The binder covers one face of a helix in a helix-hairpin-helix protein from Actinomycetes, along with the loop that follows it and a stretch near the target's N-terminus. It is a nanobody of 119 residues. All structures and changes in binding described here are computed, and none has been measured.

Target sequence: MPPEDSPVPTEYPQSIGRTARRELALNGFTTFDQLTKVTPAELLEIHGVGPKAVRLLTEELTARGQSFAGGQPH

Starting binder sequence: EVQLVESGGGVVQPGGSLRLSCAASGSVSSNNLMAWYRQAPGKQRELVALIGASGRIRSADSVKGRFTISRVNAKDTVYLQMNSLRPEDTALYYCYMLTDVGGILTGYWGQGTLVTVSS

Here is the predicted structure of the unmutated complex.
Amino acid sequence: MPPEDSPVPTEYPQSIGRTARRELALNGFTTFDQLTKVTPAELLEIHGVGPKAVRLLTEELTARGQSFAGGQPH
Amino acid sequence: EVQLVESGGGVVQPGGSLRLSCAASGSVSSNNLMAWYRQAPGKQRELVALIGASGRIRSADSVKGRFTISRVNAKDTVYLQMNSLRPEDTALYYCYMLTDVGGILTGYWGQGTLVTVSS
């Protein structure tokens, strides 16, 4: 009945770094849809998540037609 | 490795309150995320609320303002205070922990505690 314990997948590319991927997951971020609900400044508050990771995630969001909160009005 | 034990489920009338508890044991790192999920019969499991390693909290829109997640300083026990309960909150509630064990991020699930909201 309960789900089985498992390794956790993340949609984020390895290029943002292992530490950034780990800390994002441990703060509830594993998908790009989740990023559309927060600002880059909020992500930068997470230890291990720096400007490079945020820049690369911004590029991937744009490629997917998405943005961080407050990134694309309207 | 990590074991999660939920408690606090039961039968309550609409408008009532319950407090769920979950205690983690085993190889528990303080760098963890803890969460509550729920699954009603015939529905997919859904996130109710989470508290991240940095203390960041997120709740589902359907429970905002009614449910509050909290965690002890040791980060091995999480609570869900459920107020203004509705029949649609009836579900099996699962505790979840995400943690790094031996360099691998692994999610652990409790066995669930049943919450029934009915008159």
């Amino acid at each position: 009945m309960p789900p089985e314990d498992s390794p956790v997948p993340t949609e984020y590319p390895q290029s943002i770094g292992r530490t950034a991927r780990r800390e994002l997951a441990l703060n509830g971020f594993t998908t790009f849809d989740q990023l559309t609900k927060v600002t880059p400044a909020e992500l930068l508050e997470i230890h291990g998540v720096g400007p490079k990771a945020v820049r690369l995630l911004t590029e991937e969001l744009t490629a997917r037609g998405q943005s961080f909160a407050g990134g694309q009005p309207h | 490795e990590v074991q999660l034990v939920e408690s606090g489920g039961g039968v309550v009338q609409p408008g009532g309150s319950l407090r769920l508890s979950c205690a983690a044991s085993g190889s528990v790192s303080s760098n963890n995320l803890m969460a509550w999920y729920r699954q009603a019969p015939g529905k997919q499991r859904e996130l109710v609320a989470l508290i991240g390693a940095s203390g960041r909290i997120r709740s589902a829109d359907s429970v905002k303002g009614r449910f509050t997640i909290s965690r002890v300083n040791a980060k091995d026990t999480v609570y869900l205070q459920m107020n203004s309960l509705r029949p649609e909150d009836t579900a099996l509630y699962y505790c979840y922990m995400l943690t790094d064990v031996g360099g691998i991020l692994t999610g652990y699930w409790g066995q669930g505690t049943l919450v029934t909201v009915s008159s």

Numbering is sequential along each chain and follows no antibody scheme. At the start, the binder's CDR1 and CDR2 meet target residues Glu23 and Leu26 through Phe29. CDR3 reaches the target's Arg22, Ala25 and Leu26 and, with help from the framework, its N-terminal stretch. Each design makes one or more changes to the running best and is compared with it.

The first design is N31M/T106H. In CDR1, Asn31 hydrogen-bonds to the target's Glu23, while Thr106 in CDR3 only grazes target residues Ser6 to Val8. With both changes in place, the binder is predicted to bind far worse. Met31 cannot supply the same hydrogen bond, and His106 finds no lasting partner. Backbone hydrogen bonds to the target's Val8 and Asp5 also disappear, although binder Asp100 gains a salt bridge to target Arg22. Either change could be responsible.

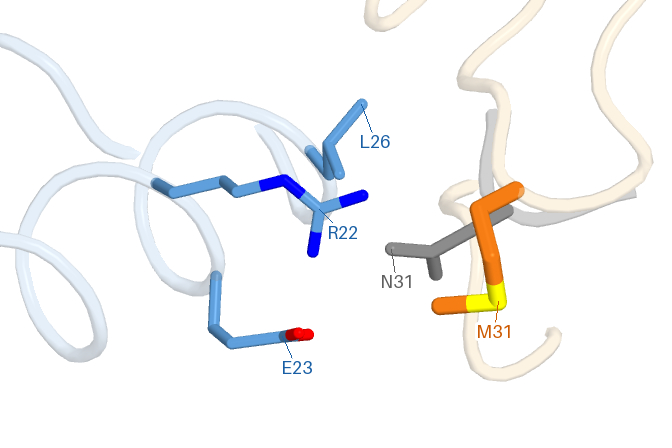
N31M beside target Arg22, Glu23 and Leu26, with the old side chain gray, the new one orange and target residues blue. Dashes in these pictures mark polar contacts in a single prediction; the text follows the consensus of the predictions, so the two can differ.

G52R/T106Y changes Thr106 together with Gly52 of CDR2, which lightly touches the target's Leu26 and Asn27. The variant is predicted to lose affinity. Arg52 forms a salt bridge with target Glu23, and Tyr106 lies along target Asp5 to Pro7. However, the binder's Asn31 loses its bond to Glu23, and its Ala53 loses a backbone bond to target Leu26. The long arginine may win its contacts by displacing its neighbors.

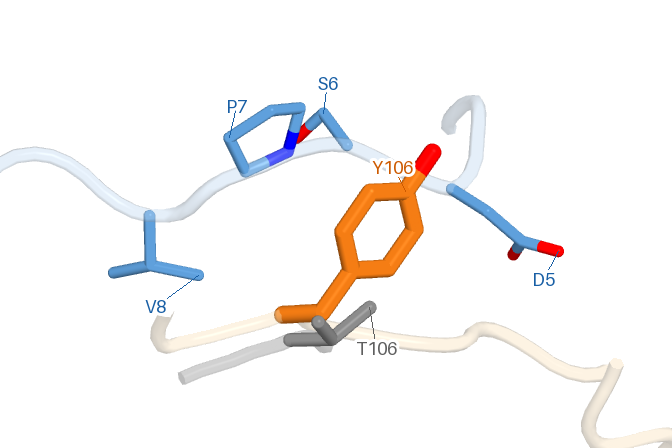
T106Y beside target Asp5, Ser6, Pro7 and Val8.

N31D/G107N replaces Asn31, the partner of target Glu23, and Gly107 of CDR3, whose backbone pairs with that of target Ser6. With these changes present, the binder's hold is expected to loosen. Asp31 makes a salt bridge to the target's Arg22 but sits close to the equally negative Glu23, and repulsion may offset the attraction. Asn107 still bonds to the Ser6 backbone, while other contacts with the target's N-terminal stretch fall away.

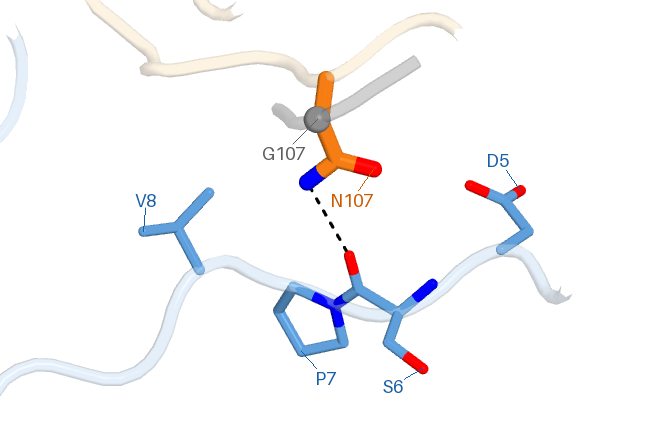
G107N beside target residues Asp5 to Val8.

In R58K/T106I, the outgoing residues are Arg58 of CDR2, which hydrogen-bonds to the backbone of target Gly28, and the lightly engaged Thr106. The modelled binding is about the same, and the starting design remains the running best. Lys58 makes no consistent contact, whereas Ile106 rests against the target's Ser6 and Pro7. A loss and a gain may cancel, or neither may matter much.

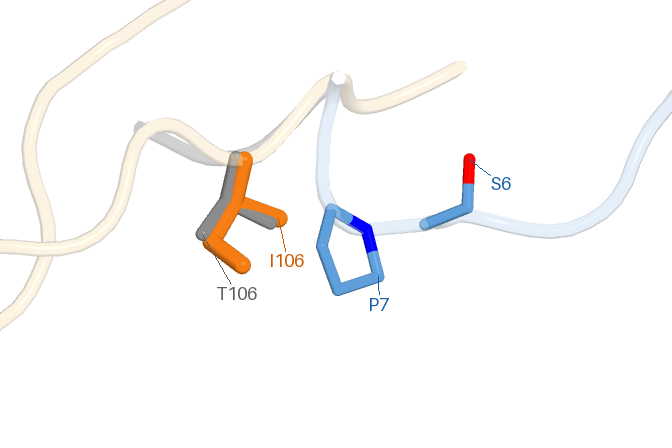
T106I beside target Ser6 and Pro7.

D100S/Y108N alters CDR3, where Asp100 brushes the target's Arg22 and Tyr108 leans on its Asp5. This variant is computed to lose affinity. Ser100 touches Arg22 but has no charge to pair with it, and the smaller Asn108 hardly reaches Asp5. The backbone bond from binder Leu105 to target Val8 also goes. The effects of the two changes cannot be separated.

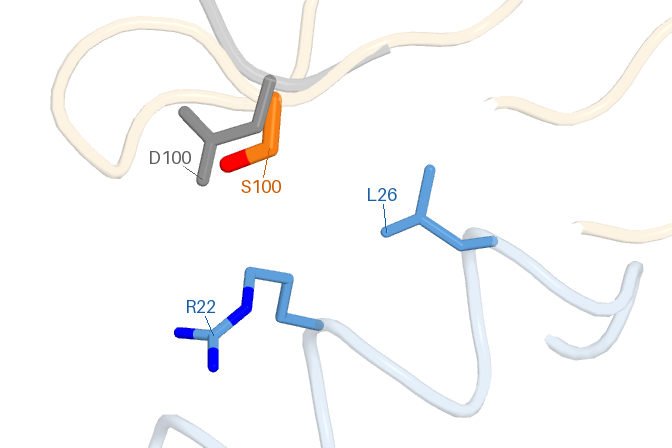
D100S beside target Arg22 and Leu26.

R56F/T106V replaces Arg56 of CDR2, which lies against the target's Phe29, along with Thr106. The binder's hold is predicted to tighten, and this design becomes the running best. Phe56 settles among the target's Asn27, Phe29, Val38, Glu42 and Ile46, a largely nonpolar patch that should suit an aromatic ring better than a charged group. Val106 has no stable contact, so Phe56 is the likelier contributor, though it is not tested alone. Binder Arg58 now reaches target Gln34, and Asp100 pairs with target Arg22. Binder Leu105 exchanges its backbone bond to target Val8 for a packing contact, and some framework contacts with the target's N-terminus lapse.

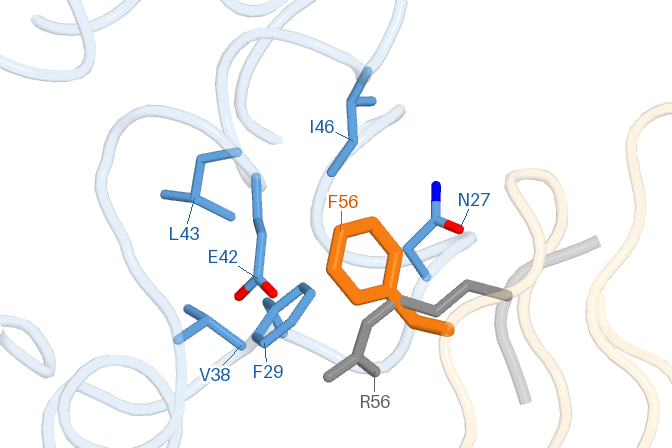
R56F beside target Asn27, Phe29, Val38, Glu42, Leu43 and Ile46.

L105Y changes a CDR3 leucine that nestles among the target's Val8, Arg22 and Leu26. With tyrosine in place, predicted binding is far worse. Tyr105 hydrogen-bonds to the backbone at Val8 and Arg22 and touches target Ala25, but it gives up the packing against Val8 and Leu26. The site appears to value a close aliphatic fit above added hydrogen bonds.

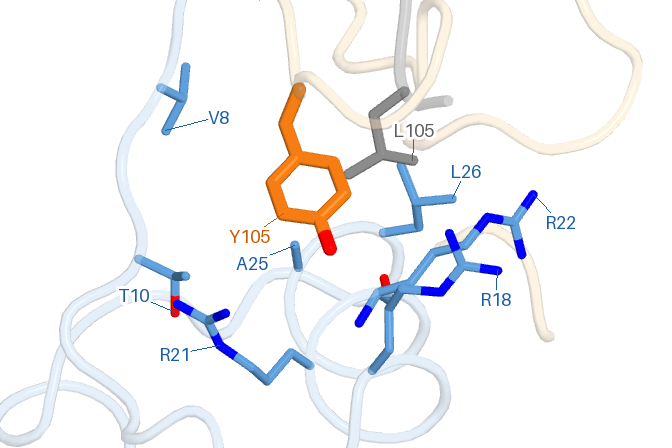
L105Y among target Val8, Arg22, Ala25, Leu26 and nearby residues.

D100Q/L105M changes the same leucine and Asp100, now salt-bridged to the target's Arg22. The variant is expected to lose affinity. Met105 keeps the leucine's partners, while the neutral Gln100 touches Arg22 without a salt bridge. The missing charge pair is the visible difference, although the more flexible methionine could also carry a cost.

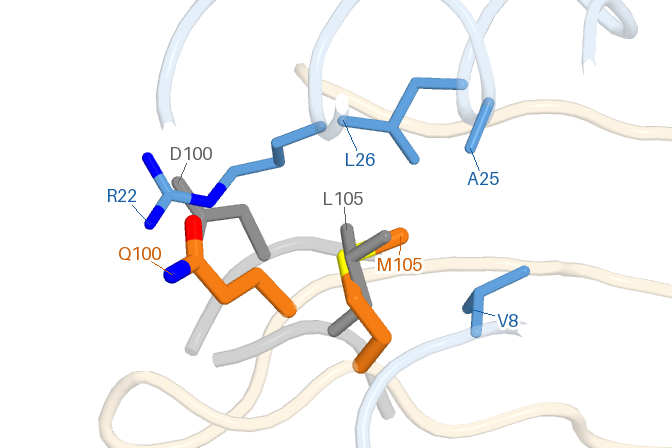
D100Q/L105M beside target Val8, Arg22, Ala25 and Leu26.

F56K/V106N replaces Phe56, seated in the patch around target Phe29 and Ile46, and Val106, which has no regular partner. In the model, the hold loosens greatly and the binder shifts position. Lys56 leaves the patch for a salt bridge with the target's Glu45, and Asn106 only skims its Ser6 and Pro7. The result is consistent with nonpolar burial being worth more at position 56 than a charge pair.

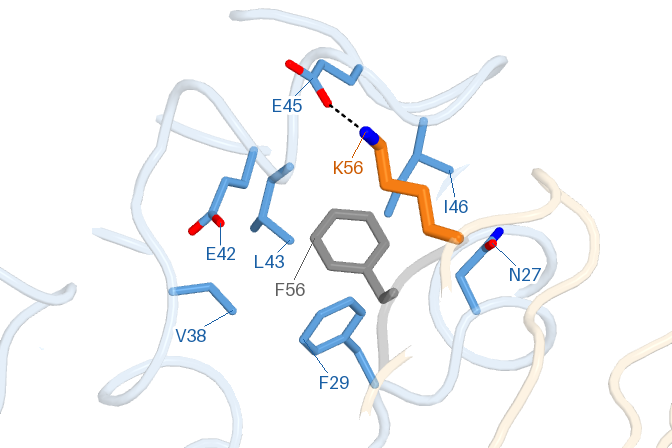
F56K beside target Phe29, Val38, Glu45, Ile46 and nearby residues.

A53W/S54K alters the tip of CDR2. Ala53 sits against the target's Leu26 and makes backbone hydrogen bonds to Leu26 and Asn27, and Ser54 bonds to Asn27 through both backbone and side chain. With this pair in place, the binder is predicted to bind far worse. No reliable arrangement of the complex emerges, so new contacts cannot be described. Tryptophan may be too large for so close an approach, but the lysine could contribute too.

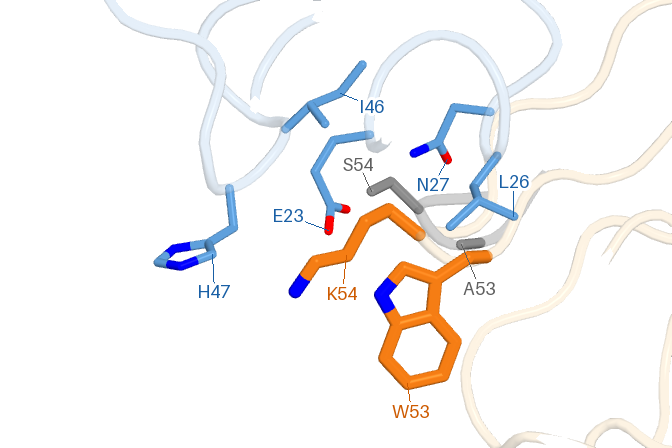
A53W/S54K with target Glu23, Leu26, Asn27, Ile46 and His47.

G52N/A53I changes Ala53 and the adjacent Gly52, both next to the target's Leu26 and Asn27. The variant is predicted to lose much of its affinity, and its placement on the target is again uncertain. Every design that enlarges position 52 or 53 fares worse, which suggests little spare room here, though each carries a second change.

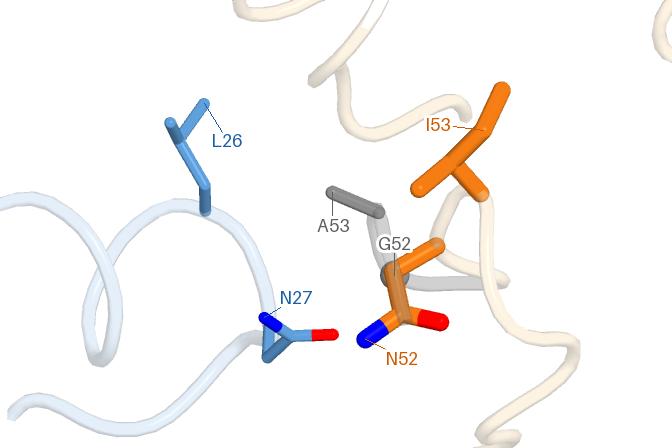
G52N/A53I laid onto the earlier design's pose, beside target Leu26 and Asn27.

In N32S/R58N, Asn32 of CDR1 has only marginal contact with target Leu26, while Arg58 bonds to the backbone of target Gly28 and touches Gln34. The binder's hold is computed to loosen. Ser32 is as marginal as its predecessor, and Asn58 fails to engage the target. Losing the arginine's contacts may matter, but the earlier lysine design shed the Gly28 bond with no net penalty, so that bond alone is a doubtful explanation.

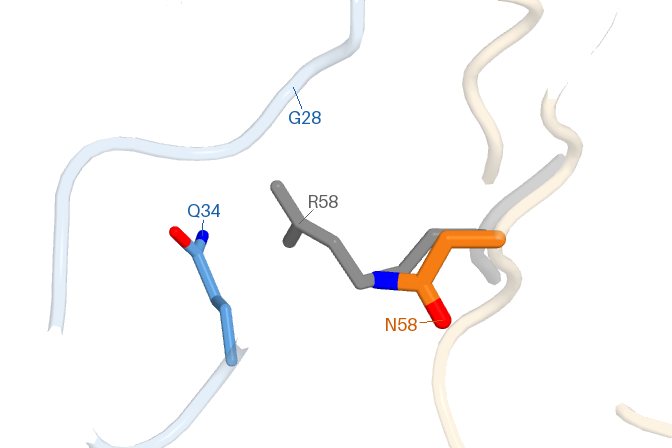
R58N beside target Gly28 and Gln34.

L33F/Y108F replaces Leu33 of CDR1, which rests on the target's Leu26 and Asn27, and Tyr108, which by now has no persistent contact. With these changes, modelled binding is far worse. Phe33 keeps Leu26 but trades Asn27 for target Gly28, and Phe108 remains unengaged. The ring at position 33 may be too bulky for its place against the end of the helix.

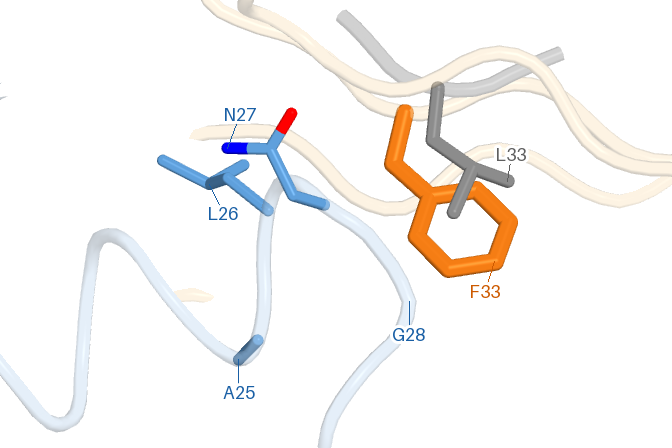
L33F beside target Ala25, Leu26, Asn27 and Gly28.

S54Y/Y108F pairs the same change at position 108 with replacement of Ser54, the hydrogen-bonding partner of target Asn27. The variant is predicted to keep about the affinity of the running best and is not carried forward. Tyr54 retains the backbone bond to Asn27 and extends to the target's Glu45, Ile46 and His47. These gains may be offset by loss of the side-chain bond to Asn27 and of the packing between binder Ala53 and target Leu26. Since Y108F is tolerated here, L33F probably accounts for the preceding result.

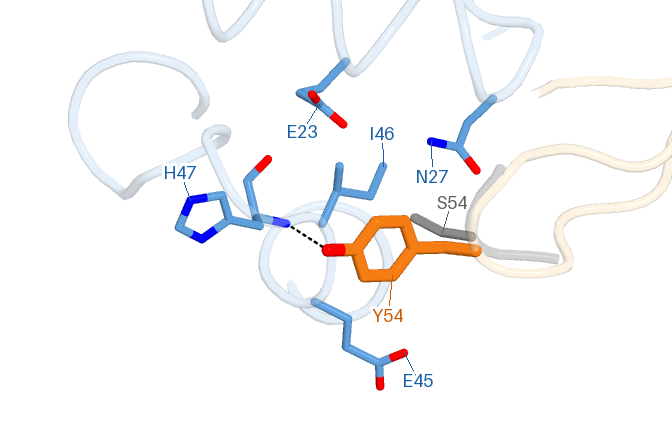
S54Y beside target Glu23, Asn27, Glu45, Ile46 and His47.

N31Y changes Asn31, which in the running best only brushes the target's Glu23 and Leu26. With tyrosine present, the hold is expected to loosen. Tyr31 hydrogen-bonds to Glu23 and lies against both residues, but binder Phe56 loses touch with target Ile46. The local contacts do not explain the decline, and the larger side chain may disturb the seating of CDR2.

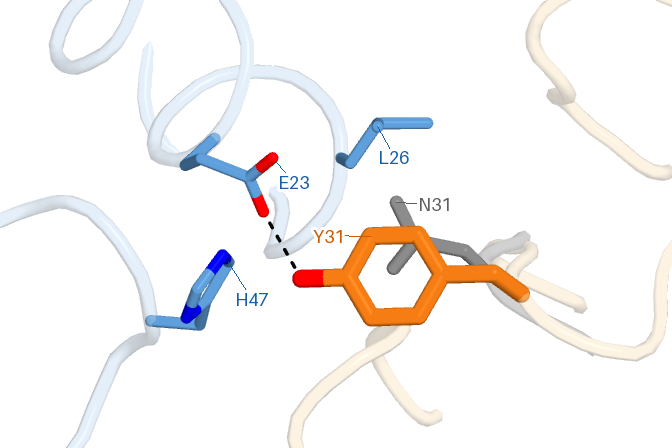
N31Y beside target Glu23, Leu26 and His47.

S54N changes only Ser54, whose backbone and side chain both bond to the target's Asn27. With asparagine in place, the binder is predicted to bind better, and this design becomes the running best. Asn54 preserves both kinds of hydrogen bond and adds packing against Asn27 and target Ile46. A modestly larger polar side chain seems to fill the space without the sacrifices that accompany tyrosine.

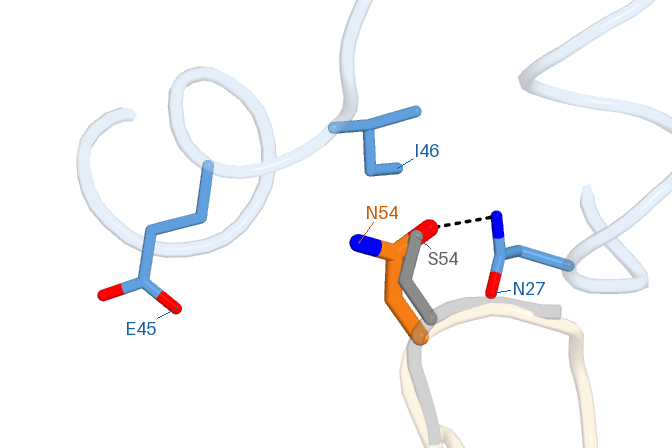
S54N beside target Asn27, Glu45 and Ile46.

L98F replaces Leu98 of CDR3, which contacts the target's Leu26. The variant is computed to lose affinity. Phe98 touches both Leu26 and target Ala25, but binder Leu50 comes away from target Gly28. A rigid ring may fit this face of the helix only at the expense of nearby packing.

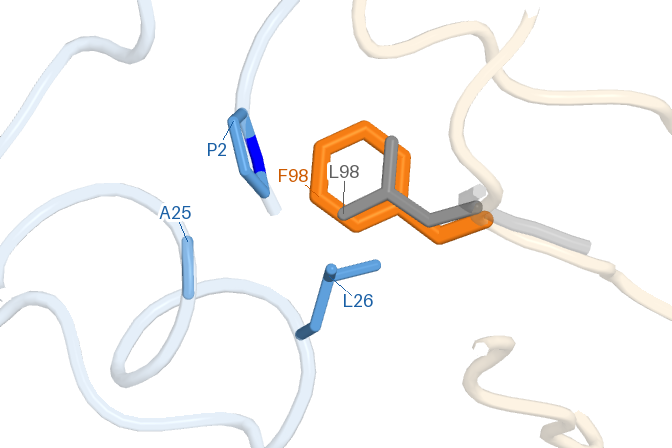
L98F with target Pro2, Ala25 and Leu26.

R58H/G107S changes Arg58, which meets the target's Gly28 and Gln34, and Gly107, which no longer has a regular partner. The binder's hold is predicted to tighten, making this design the running best. His58 hydrogen-bonds to the backbone of target Asn27 and lies against Gly28, Phe29 and Gln34. Its compact polar ring appears to fit this loop in a way that lysine and asparagine do not. Ser107 stays clear of the target, although an indirect contribution cannot be excluded.

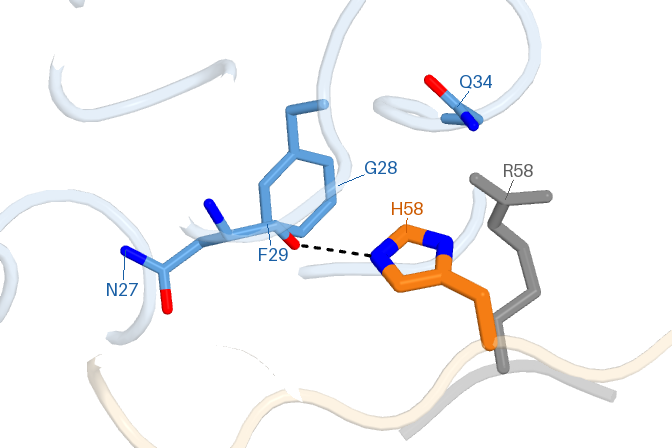
R58H beside target Asn27, Gly28, Phe29 and Gln34.

L98Y replaces Leu98, now in contact with the target's Val8, Ala25 and Leu26. With tyrosine in place, predicted binding is worse, and the running best stands. Tyr98 keeps only Val8, and binder Leu105 loses its own contact with that residue. As with phenylalanine, an aromatic ring here seems to unsettle packing that leucine allows.

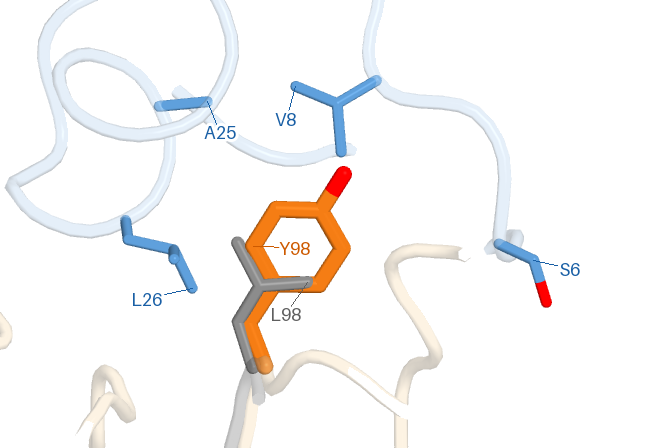
L98Y beside target Ser6, Val8, Ala25 and Leu26.

The best design overall carries S54N/R56F/R58H/T106V/G107S. It is predicted to bind far better than the starting design, and its interface is modelled with confidence.

Final binder sequence: EVQLVESGGGVVQPGGSLRLSCAASGSVSSNNLMAWYRQAPGKQRELVALIGANGFIHSADSVKGRFTISRVNAKDTVYLQMNSLRPEDTALYYCYMLTDVGGILVSYWGQGTLVTVSS

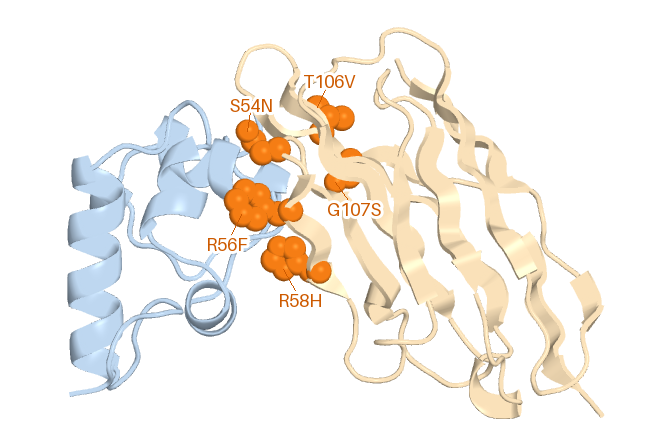
The final complex, with the target pale blue, the binder pale orange and side chains that differ from the start as orange spheres.

The predictions favor a binder that closely surrounds the target's Leu26 and Asn27 and extends onto the patch formed by its Phe29, Val38 and Ile46. In CDR2, that means small residues at 52 and 53, a modest hydrogen-bonding side chain such as asparagine at 54, an aromatic ring at 56 and histidine at 58. Leucines at binder positions 33, 98 and 105 suit the surface around target Leu26. Asn31 is preferred opposite the target's Glu23, and Asp100 opposite its Arg22, while binder positions 106 to 108 make no lasting contact in the final complex.

The predictions argue against aromatic rings in place of those leucines or Asn31, added bulk at 52 or 53, and a positive charge at 56, though several of these preferences rest on paired changes. A new salt bridge or hydrogen bond is not favored when it costs the packing or backbone contacts already in place.